Side-chain substitutions in a minibinder against bacterial leucyl/phenylalanyl-tRNA--protein transferase

The target transferase sequence: MPKSTSTLSNRRAGSAFPDPRHASRHGLVAYGNELTPPLLIDAYSHGIFPWFDDDSQPVLWWSPDPRAVMAPADMHVSKSLRKKIRAGVFRVTADMAFAEVAAACAEPRANSAGTWITRRMLAAYEQLHDLGFAHSVETWIGKDLAGGLYGVSLGRMFFGESMFSRVPDASKVALAHLAAQLRAWDFNLIDCQIPTGHLASLGAREMPRRTFLELVAANRGCPDRRGRWILDDLAFRDAGPGTRGTRSGTREAR

The starting minibinder, 65 residues long: MMTYREEIAEKLAKKLVKKLSEDLGVRPQSPDAEDQFVKWLAKKLRKGDKSSPQFRFFLRLLREV

Predicted complex (target, then binder):
């Protein structure tokens, strides 16, 4: 695997995209026919993401204002969800079933016309995953995929793409474990793209696009956590109310 | 062979793409991408398919012209 510093210097070459700071607040920046790993890396490195809802349409590239973001430490995990996780209802992994997670995420959102573009999109993200830049988090019940999420990791930022639940809470479980792991790895931000009330209820906040793009620019100088991700079994437990006794000298009980 | 309605839809689609470029700085990523975007927009304009939120955005821009 090449050194992170040499990989980052390649990302400082010129971009194929216009400067998103000048886009309208709706954020359309560019359009094209292709979704390739280099194009996706270029886009995410500059705060741009693809979003299209018709399988016959061109790829549309967006950077909206404001941007929805979440600090890993700010994810809200309710008491009842934390109790369910501790009870062992779910098993959580990363990068075990990327293609299945991405396909599941596409099904509800491609309901009218998106299957062909969705398949090209899935193929491009699978290639990005094979290169170690796209990652999935899986929530399992036994051998069944109950939910999950996927996104792109560049530097110390995670660009969330989509998530799905087949069982109540399964996507929240995946996000909670992701956030805890990203916190343990000193990631600065999760990009959630477009603000929604649901994202706000999970701890996301709005950020002006200009501020977001400044963070993205600084992030281009950070080394990537490239390659297959394996979640630390203790990351979620260490991020929340801890078990006493396993971490002697920690703060008061409960 | 292009019908009268197809010619009107294509003309409107070209006007919209020009507005995106000149007013909003939106750029094609390749020369053929512009042609394909025009064709897609023209098809949507002919069919009147308003189920797409992105297409409704483009319709609002066109009305402002």
């Amino acid at each position: 695997m090449p050194k992170s510093t040499s990989t980052l210097s390649n990302r400082r070459a010129g971009s194929a995209f216009p400067d998103p700071r000048h886009a309208s607040r709706h954020g359309l920046v560019a359009y094209g026919n292709e979704l390739t790993p280099p194009l996706l890396i270029d886009a995410y490195s500059h705060g741009i993401f693809p979003w299209f809802d018709d399988d016959s349409q061109p790829v549309l590239w967006w950077s909206p204002d404001p941007r929805a973001v979440m600090a890993p430490a700010d994810m809200h995990v309710s008491k009842s969800l934390r109790k369910k996780i501790r009870a062992g209802v779910f098993r959580v992994t990363a990068d075990m079933a990327f293609a299945e997670v991405a396909a599941a995420c596409a099904e509800p959102r491609a309901n009218s016309a998106g299957t062909w573009i969705t398949r090209r999109m899935l193929a491009a993200y699978e290639q990005l995953h094979d290169l170690g830049f796209a990652h999935s988090v899986e929530t399992w019940i036994g051998k069944d995929l109950a939910g999950g999420l996927y996104g792109v990791s560049l530097g110390r930022m995670f660009f969330g793409e989509s998530m799905f639940s087949r069982v109540p809470d399964a996507s929240k479980v995946a996000l909670a474990h992701l956030a805890a792991q990203l916190r343990a790895w000193d990631f600065n931000l999760i990009d959630c793209q477009i603000p929604t009330g649901h994202l706000a209820s999970l701890g996301a906040r709005e950020m002006p696009r200009r501020t977001f793009l400044e963070l993205v620019a600084a992030n281009r100088g950070c080394p990537d956590r490239r390659g297959r991700w394996i979640l630390d079994d203790l990351a979620f437990r260490d991020a929340g109310p801890g078990t006493r006794g396993t971490r002697s000298g920690t703060r008061e009980a409960r | 062979m292009m019908t009268y309605r197809e010619e009107i839809a294509e003309k409107l689609a070209k006007k919209l793409v020009k507005k995106l470029s000149e007013d909003l700085g939106v750029r094609p990523q390749s020369p053929d991408a512009e042609d394909q975007f025009v064709k897609w927009l023209a098809k949507k304009l002919r069919k009147g398919d308003k189920s797409s939120p992105q297409f409704r955005f483009f319709l609002r821009l066109l009305r402002e012209v």

The site combined target strands bearing Tyr31, Leu60 and Trp62 with nearby loops, one carrying the acidic Asp53 and Asp54. A binder loop paired its backbone with target Val29 and Tyr31, while the binder's second and third helices covered the neighbouring surface. All structures and outcomes here were computed predictions, and none was confirmed by experiment. Each candidate was compared with the baseline, the best design up to that point.

The first candidate combined L20H and F37R. Binder Leu20, in the first helix, had rested on target Leu28, and Phe37, in the second, on target Tyr31, Pro58 and Leu60. Predicted binding weakened sharply. No reliable pose emerged, perhaps because polar or charged groups suited these hydrophobic patches poorly, though neither substitution could be blamed alone.

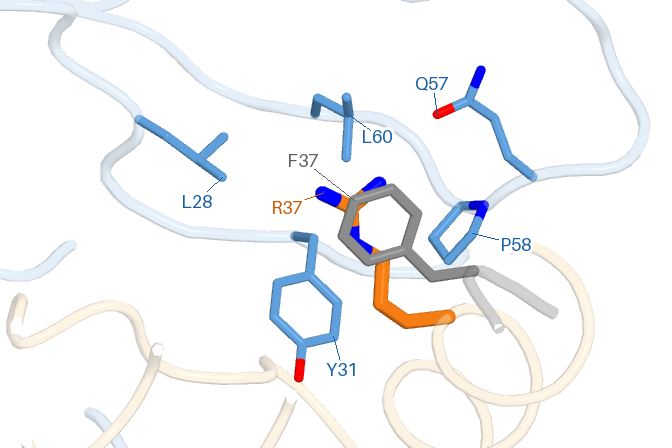
F37R near target Tyr31, Pro58 and Leu60, with the old side chain gray, the new one orange and target residues blue. Throughout, dashed lines are the polar contacts of just the one model drawn; the discussion ignores those that don't recur across predictions.

Next came G25W, R27W and Q54V. In the binder loop, Gly25 had grazed the target, while Arg27 touched target Pro18 and joined the backbone pairing. Gln54, in the binder's third helix, had hydrogen-bonded to target Gln57 and the Trp51 backbone and lain against Trp62. This was a poorer predicted binder. The tryptophans reached target His22 and Phe17, and the valine met Asp53 and Leu60, but binder Lys44 lost its salt bridge to target Asp54 and binder Phe58 left target Leu60. Those losses may have outweighed the new packing.

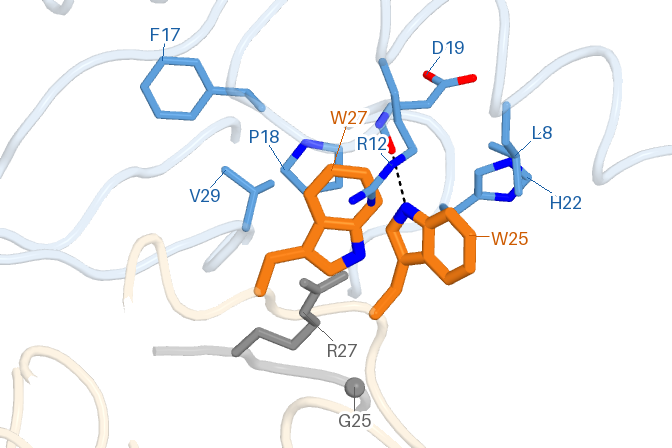
R27W and G25W beside target Phe17, Pro18 and His22.

Another candidate joined Q29E, F37L and Q54M, changing two positions already described and the binder loop's Gln29, which had contacted target Phe17, Tyr31, Gly32 and Trp61. Predicted binding hardly moved. The methionine spread over target Trp51, Phe52 and Trp62, the leucine kept Tyr31 and Pro58, and the glutamate sat near the like charge of target Glu34. Gains and penalties may have cancelled.

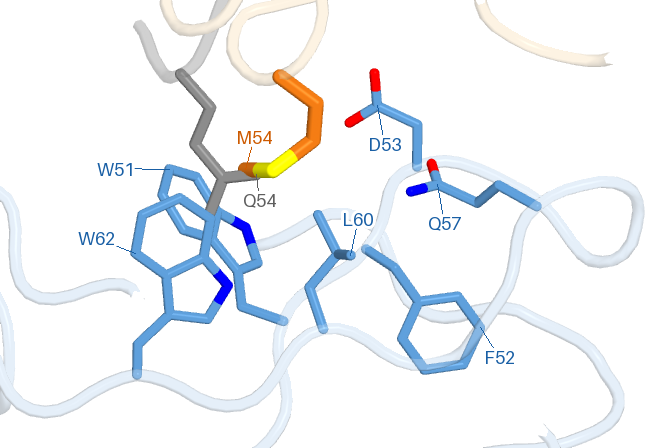
Q54M among target Trp51, Phe52, Leu60 and Trp62.

Q36D altered a second-helix glutamine that had hydrogen-bonded to target Asn33. The candidate was predicted to bind about as well as the baseline. Aspartate kept that bond, suggesting that a shorter side chain sufficed.

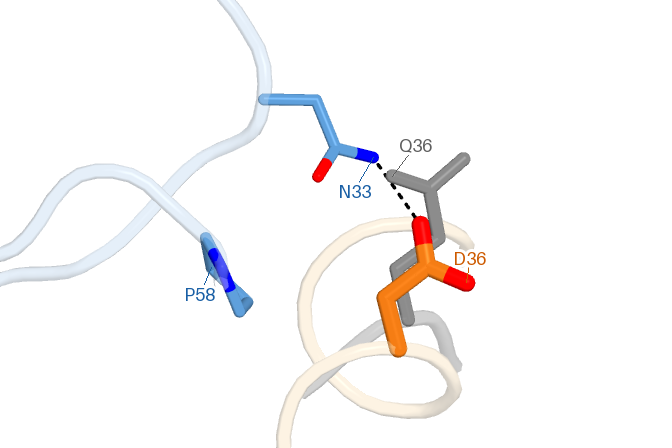
Q36D with target Asn33 and Pro58.

Q36I replaced the same partner of target Asn33 with a nonpolar residue. Again, predicted binding was essentially unchanged. Isoleucine leaned on target Pro58 instead, so the hydrogen bond appeared replaceable.

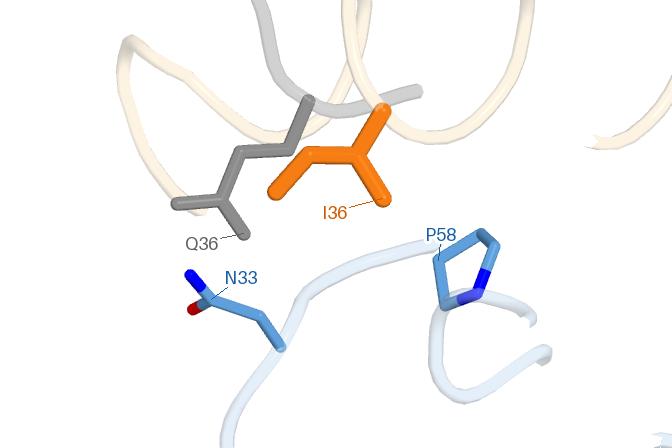
Q36I with target Asn33 and Pro58.

S52T added a methyl group to a binder loop serine that had hydrogen-bonded to target Asp53. It made no clear difference to predicted binding. Threonine kept the bond and added packing, possibly offset by rearrangements that included loss of binder Lys44's salt bridge.

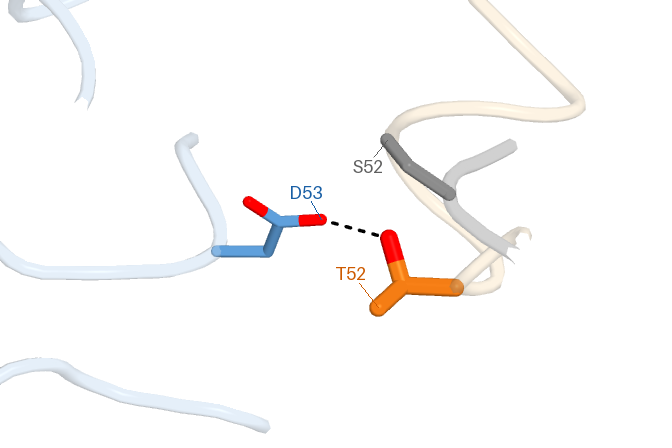
S52T beside target Asp53.

Q54E exchanged amide for carboxylate where binder Gln54 had bonded to target Gln57 and the Trp51 backbone. The result was a far poorer predicted binder, with no dependable placement on the target. Charged glutamate cannot donate a side-chain hydrogen bond, and its charge was probably unwelcome among aromatic rings and near target Asp53.

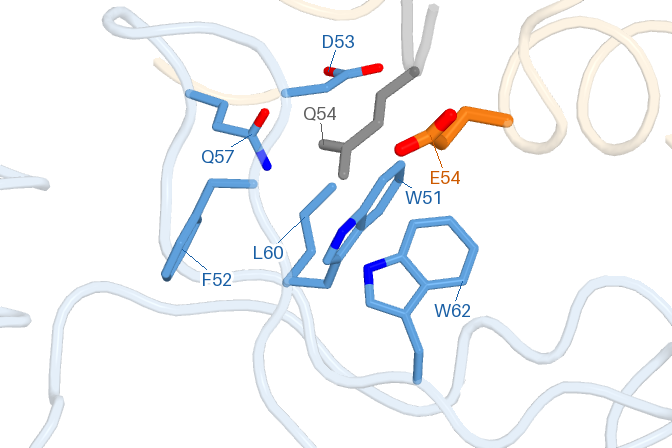
Q54E near target Trp51, Asp53, Gln57 and Trp62.

F37L was then tried alone, removing the ring that had covered target Tyr31, Pro58 and Leu60. It was predicted to strengthen binding and entered the baseline. Leucine retained target Tyr31 and Pro58, and binder Pro53 gained target Trp51, although binder Arg27 lost its backbone pairing. A smaller hydrophobe may have let the helices settle differently, but the contacts did not clearly explain the gain. Its earlier companions, Q29E and Q54M, had apparently masked the benefit.

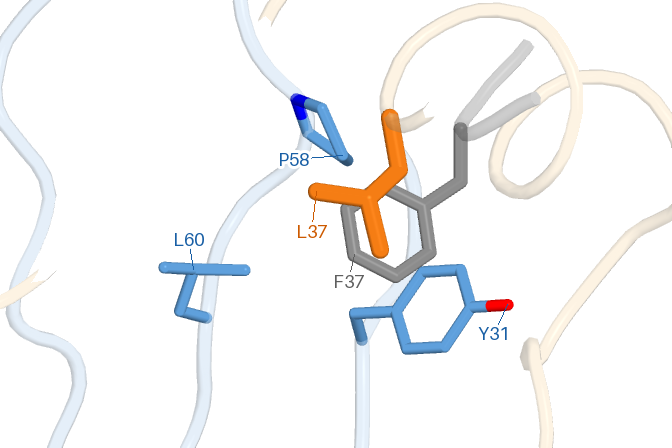
F37L against target Tyr31, Pro58 and Leu60.

On this baseline came W40Y and Q54N. Binder Trp40, in the second helix, had rested on target Gln57, and binder Gln54 on target Trp51, Leu60 and Trp62. Predicted binding stayed level. The tyrosine hydrogen-bonded to target Asp53 and Gln57, and the asparagine to the Asp53 backbone, while binder Arg60 lost a bond to target His26. The exchange seemed roughly even.

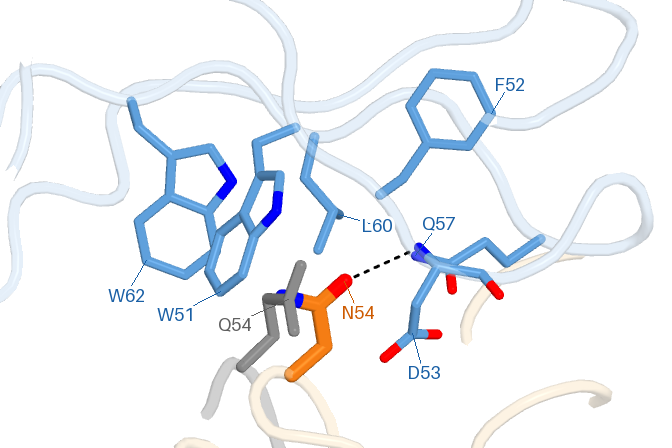
Q54N near target Trp51, Asp53 and Leu60.

L37V and W40K together changed the second-helix residues lying on target Tyr31, Pro58 and Gln57. The pair was predicted to weaken binding greatly, and no trustworthy complex resulted. Valine is shorter than leucine and less suited to helices, while lysine lacks a broad aromatic face, so either could have undermined the packing.

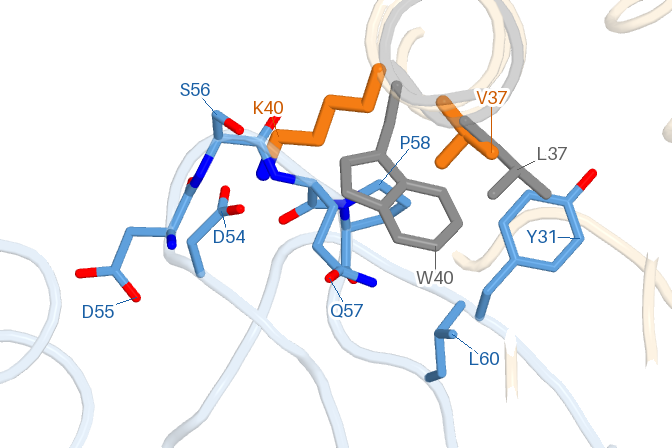
W40K and L37V laid onto the earlier design's pose, near target Tyr31, Asp54, Gln57 and Pro58.

The following candidate carried R27E, A33R and F57V. Binder Arg27 had only brushed the target, Ala33 in the second helix had sat on target Tyr31 and Gly32, and Phe57 in the third on target His26, Leu28 and Trp62. Predicted binding fell. The glutamate formed a salt bridge with target Arg11 and regained backbone pairing, and the new arginine added target Asn33, but the valine missed Leu28. Lost aromatic packing or crowding at binder position 33 may have been responsible.

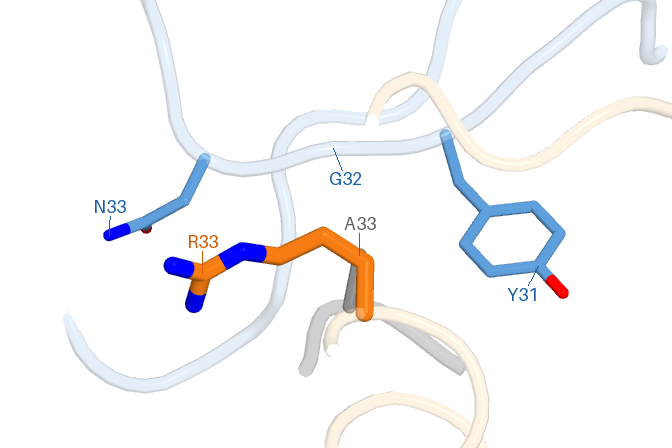
A33R by target Tyr31, Gly32 and Asn33, with the old binder laid onto the new pose.

Q36N shortened binder Gln36, which in this baseline had touched target Pro58. The candidate was neither a better nor a poorer predicted binder. Asparagine kept that contact and hydrogen-bonded to target Asn33, a bond that again seemed to count for little.

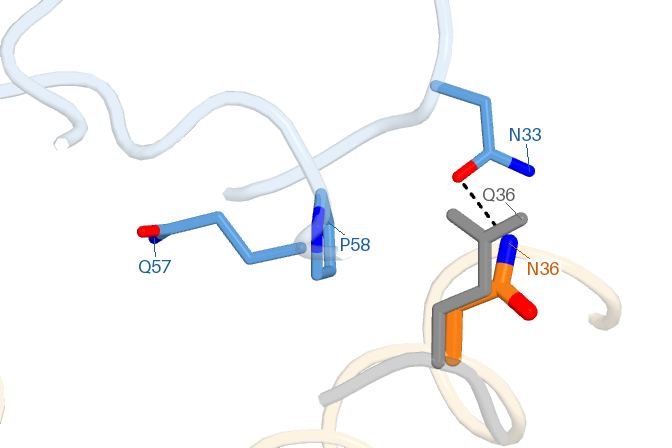
Q36N with target Asn33, Gln57 and Pro58.

Q29F was paired with Q54S. Binder Gln29 had lain along target Tyr31 and Gly32, while binder Gln54 still bonded to the target Trp51 backbone. This better predicted binder became the baseline. The phenylalanine kept its backbone bond to target Tyr31 and extended over Ala16, Phe17 and Ala30, the serine hydrogen-bonded to target Asp53, and binder Arg27 paired again with target Val29. Covering a nonpolar patch and giving the aspartate a hydroxyl partner were both plausible gains, though neither was isolated.

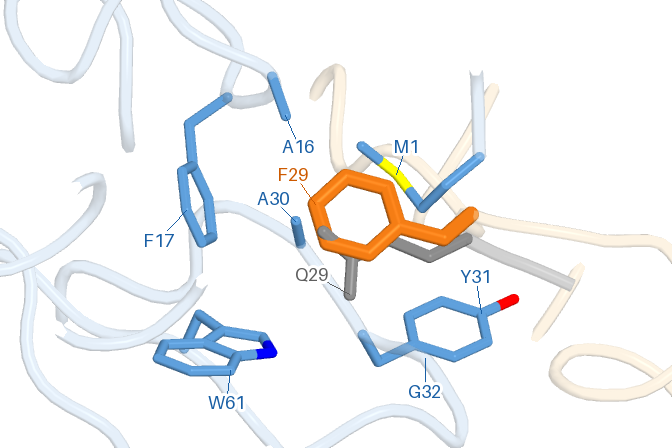
Q29F among target Ala16, Phe17, Ala30 and Tyr31.

I8E, E34V and Q36N followed. Binder Ile8, in the first helix, had made no lasting target contact, Glu34 in the second had skimmed target Tyr31, and Gln36 had contacted target Pro58 and the Ser56 backbone. Predicted binding strengthened, and all three were carried forward. The valine settled on target Tyr31, the asparagine bonded to target Asn33, and the new glutamate stayed off the interface. Since Q36N alone had been neutral on an earlier baseline, the valine's packing was an attractive but unproven explanation.

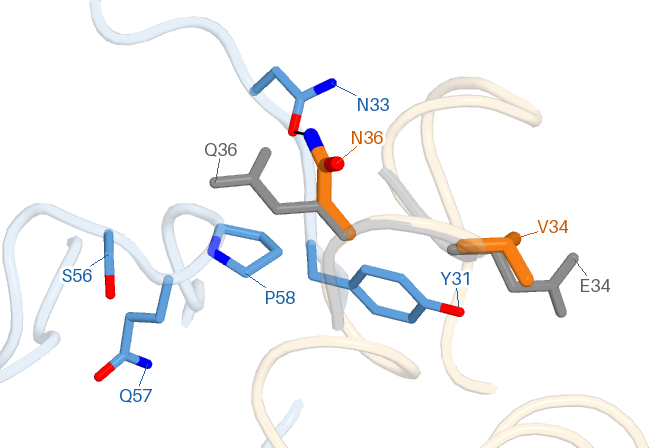
Q36N and E34V near target Tyr31, Asn33 and Pro58.

S21N and D32E changed binder Ser21, a first-helix residue without a stable target partner, and binder Asp32, which had lightly touched target Asn33. Little changed in predicted binding. The asparagine packed against and hydrogen-bonded to target Tyr31, while the glutamate remained marginal. The new bond may only have repaid the cost of displacing water.

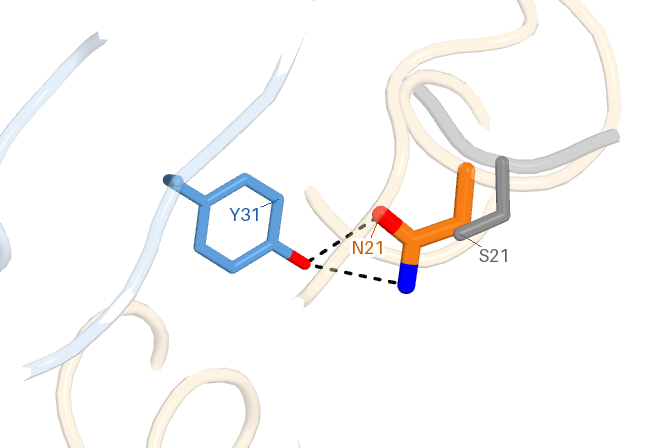
S21N beside target Tyr31.

F29Y, A33S and F58L came together. Binder Phe29 had covered a patch including target Ala16, Phe17, Ala30 and Leu39, Ala33 had met target Tyr31 and Gly32, and Phe58 had spanned target Leu28 and Leu60. The candidate was a much poorer predicted binder. The tyrosine lost packing on target Ala16, Ala30 and Tyr31, the serine kept alanine's partners, and the leucine no longer reached target Leu28, nor did binder Phe57. Hydroxyls in snug nonpolar positions and thinner third-helix packing could each have contributed.

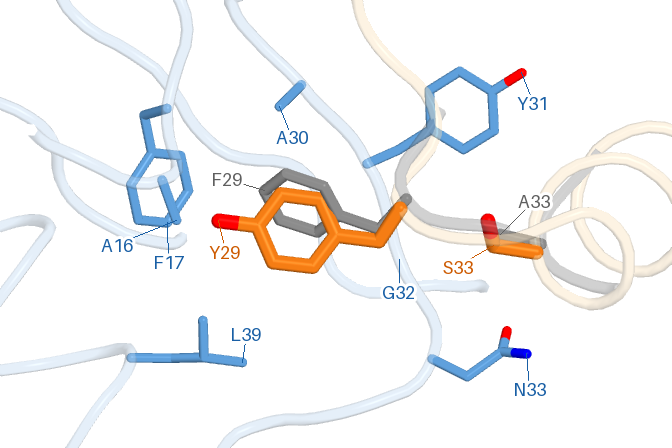
F29Y and A33S near target Phe17, Tyr31, Gly32 and Leu39.

R5Q, R27V and S51E all fell in binder loops. Of the old residues, only Arg27 had engaged the target steadily, at Ala16, Pro18, Val29 and Tyr31. Predicted binding remained about the same. The valine preserved the backbone pairing and target Pro18 contact, the glutamate just brushed target Trp116, and the glutamine found no partner. Arginine's charge therefore seemed dispensable.

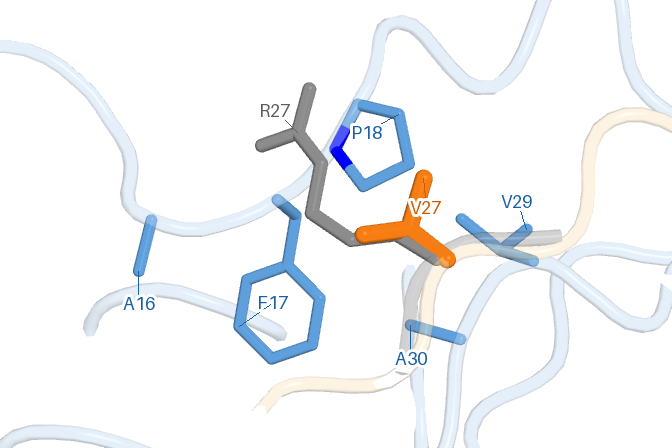
R27V beside target Ala16, Pro18 and Val29.

The best design carried I8E, Q29F, E34V, Q36N, F37L and Q54S. It was a far better predicted binder than the start, with a confidently modelled interface.

Its sequence: MMTYREEEAEKLAKKLVKKLSEDLGVRPFSPDAVDNLVKWLAKKLRKGDKSSPSFRFFLRLLREV

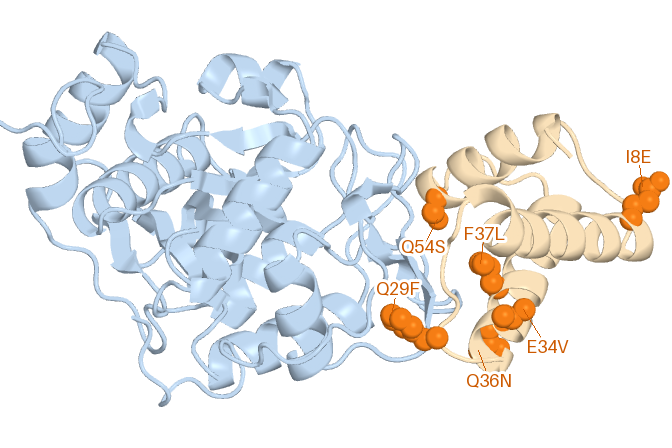
The whole final complex, with the target pale blue, the binder pale orange and side chains that differ from the start as orange spheres.

Overall, the predictions favored a binder loop paired with the backbone of target Val29 and Tyr31, surrounded by nonpolar side chains: phenylalanine at binder position 29, alanine at 33, valine at 34 and leucine at 37. Only the leucine's benefit was shown in isolation. They also favored keeping binder Leu20, Phe57 and Phe58 around target Leu28 and an aromatic residue at binder position 40, although that evidence came from combined substitutions.

Near target Asp53, the favored design used small, neutral hydrogen-bond donors at binder positions 52 and 54, while positions 27 and 36 tolerated different chemistries. The clearest thing to avoid was glutamate at binder position 54. Combinations that put arginine or valine at 37, enlarged 33 or shrank the third-helix phenylalanines were also predicted to weaken binding, and extra hydrogen bonds or salt bridges did not reliably strengthen it.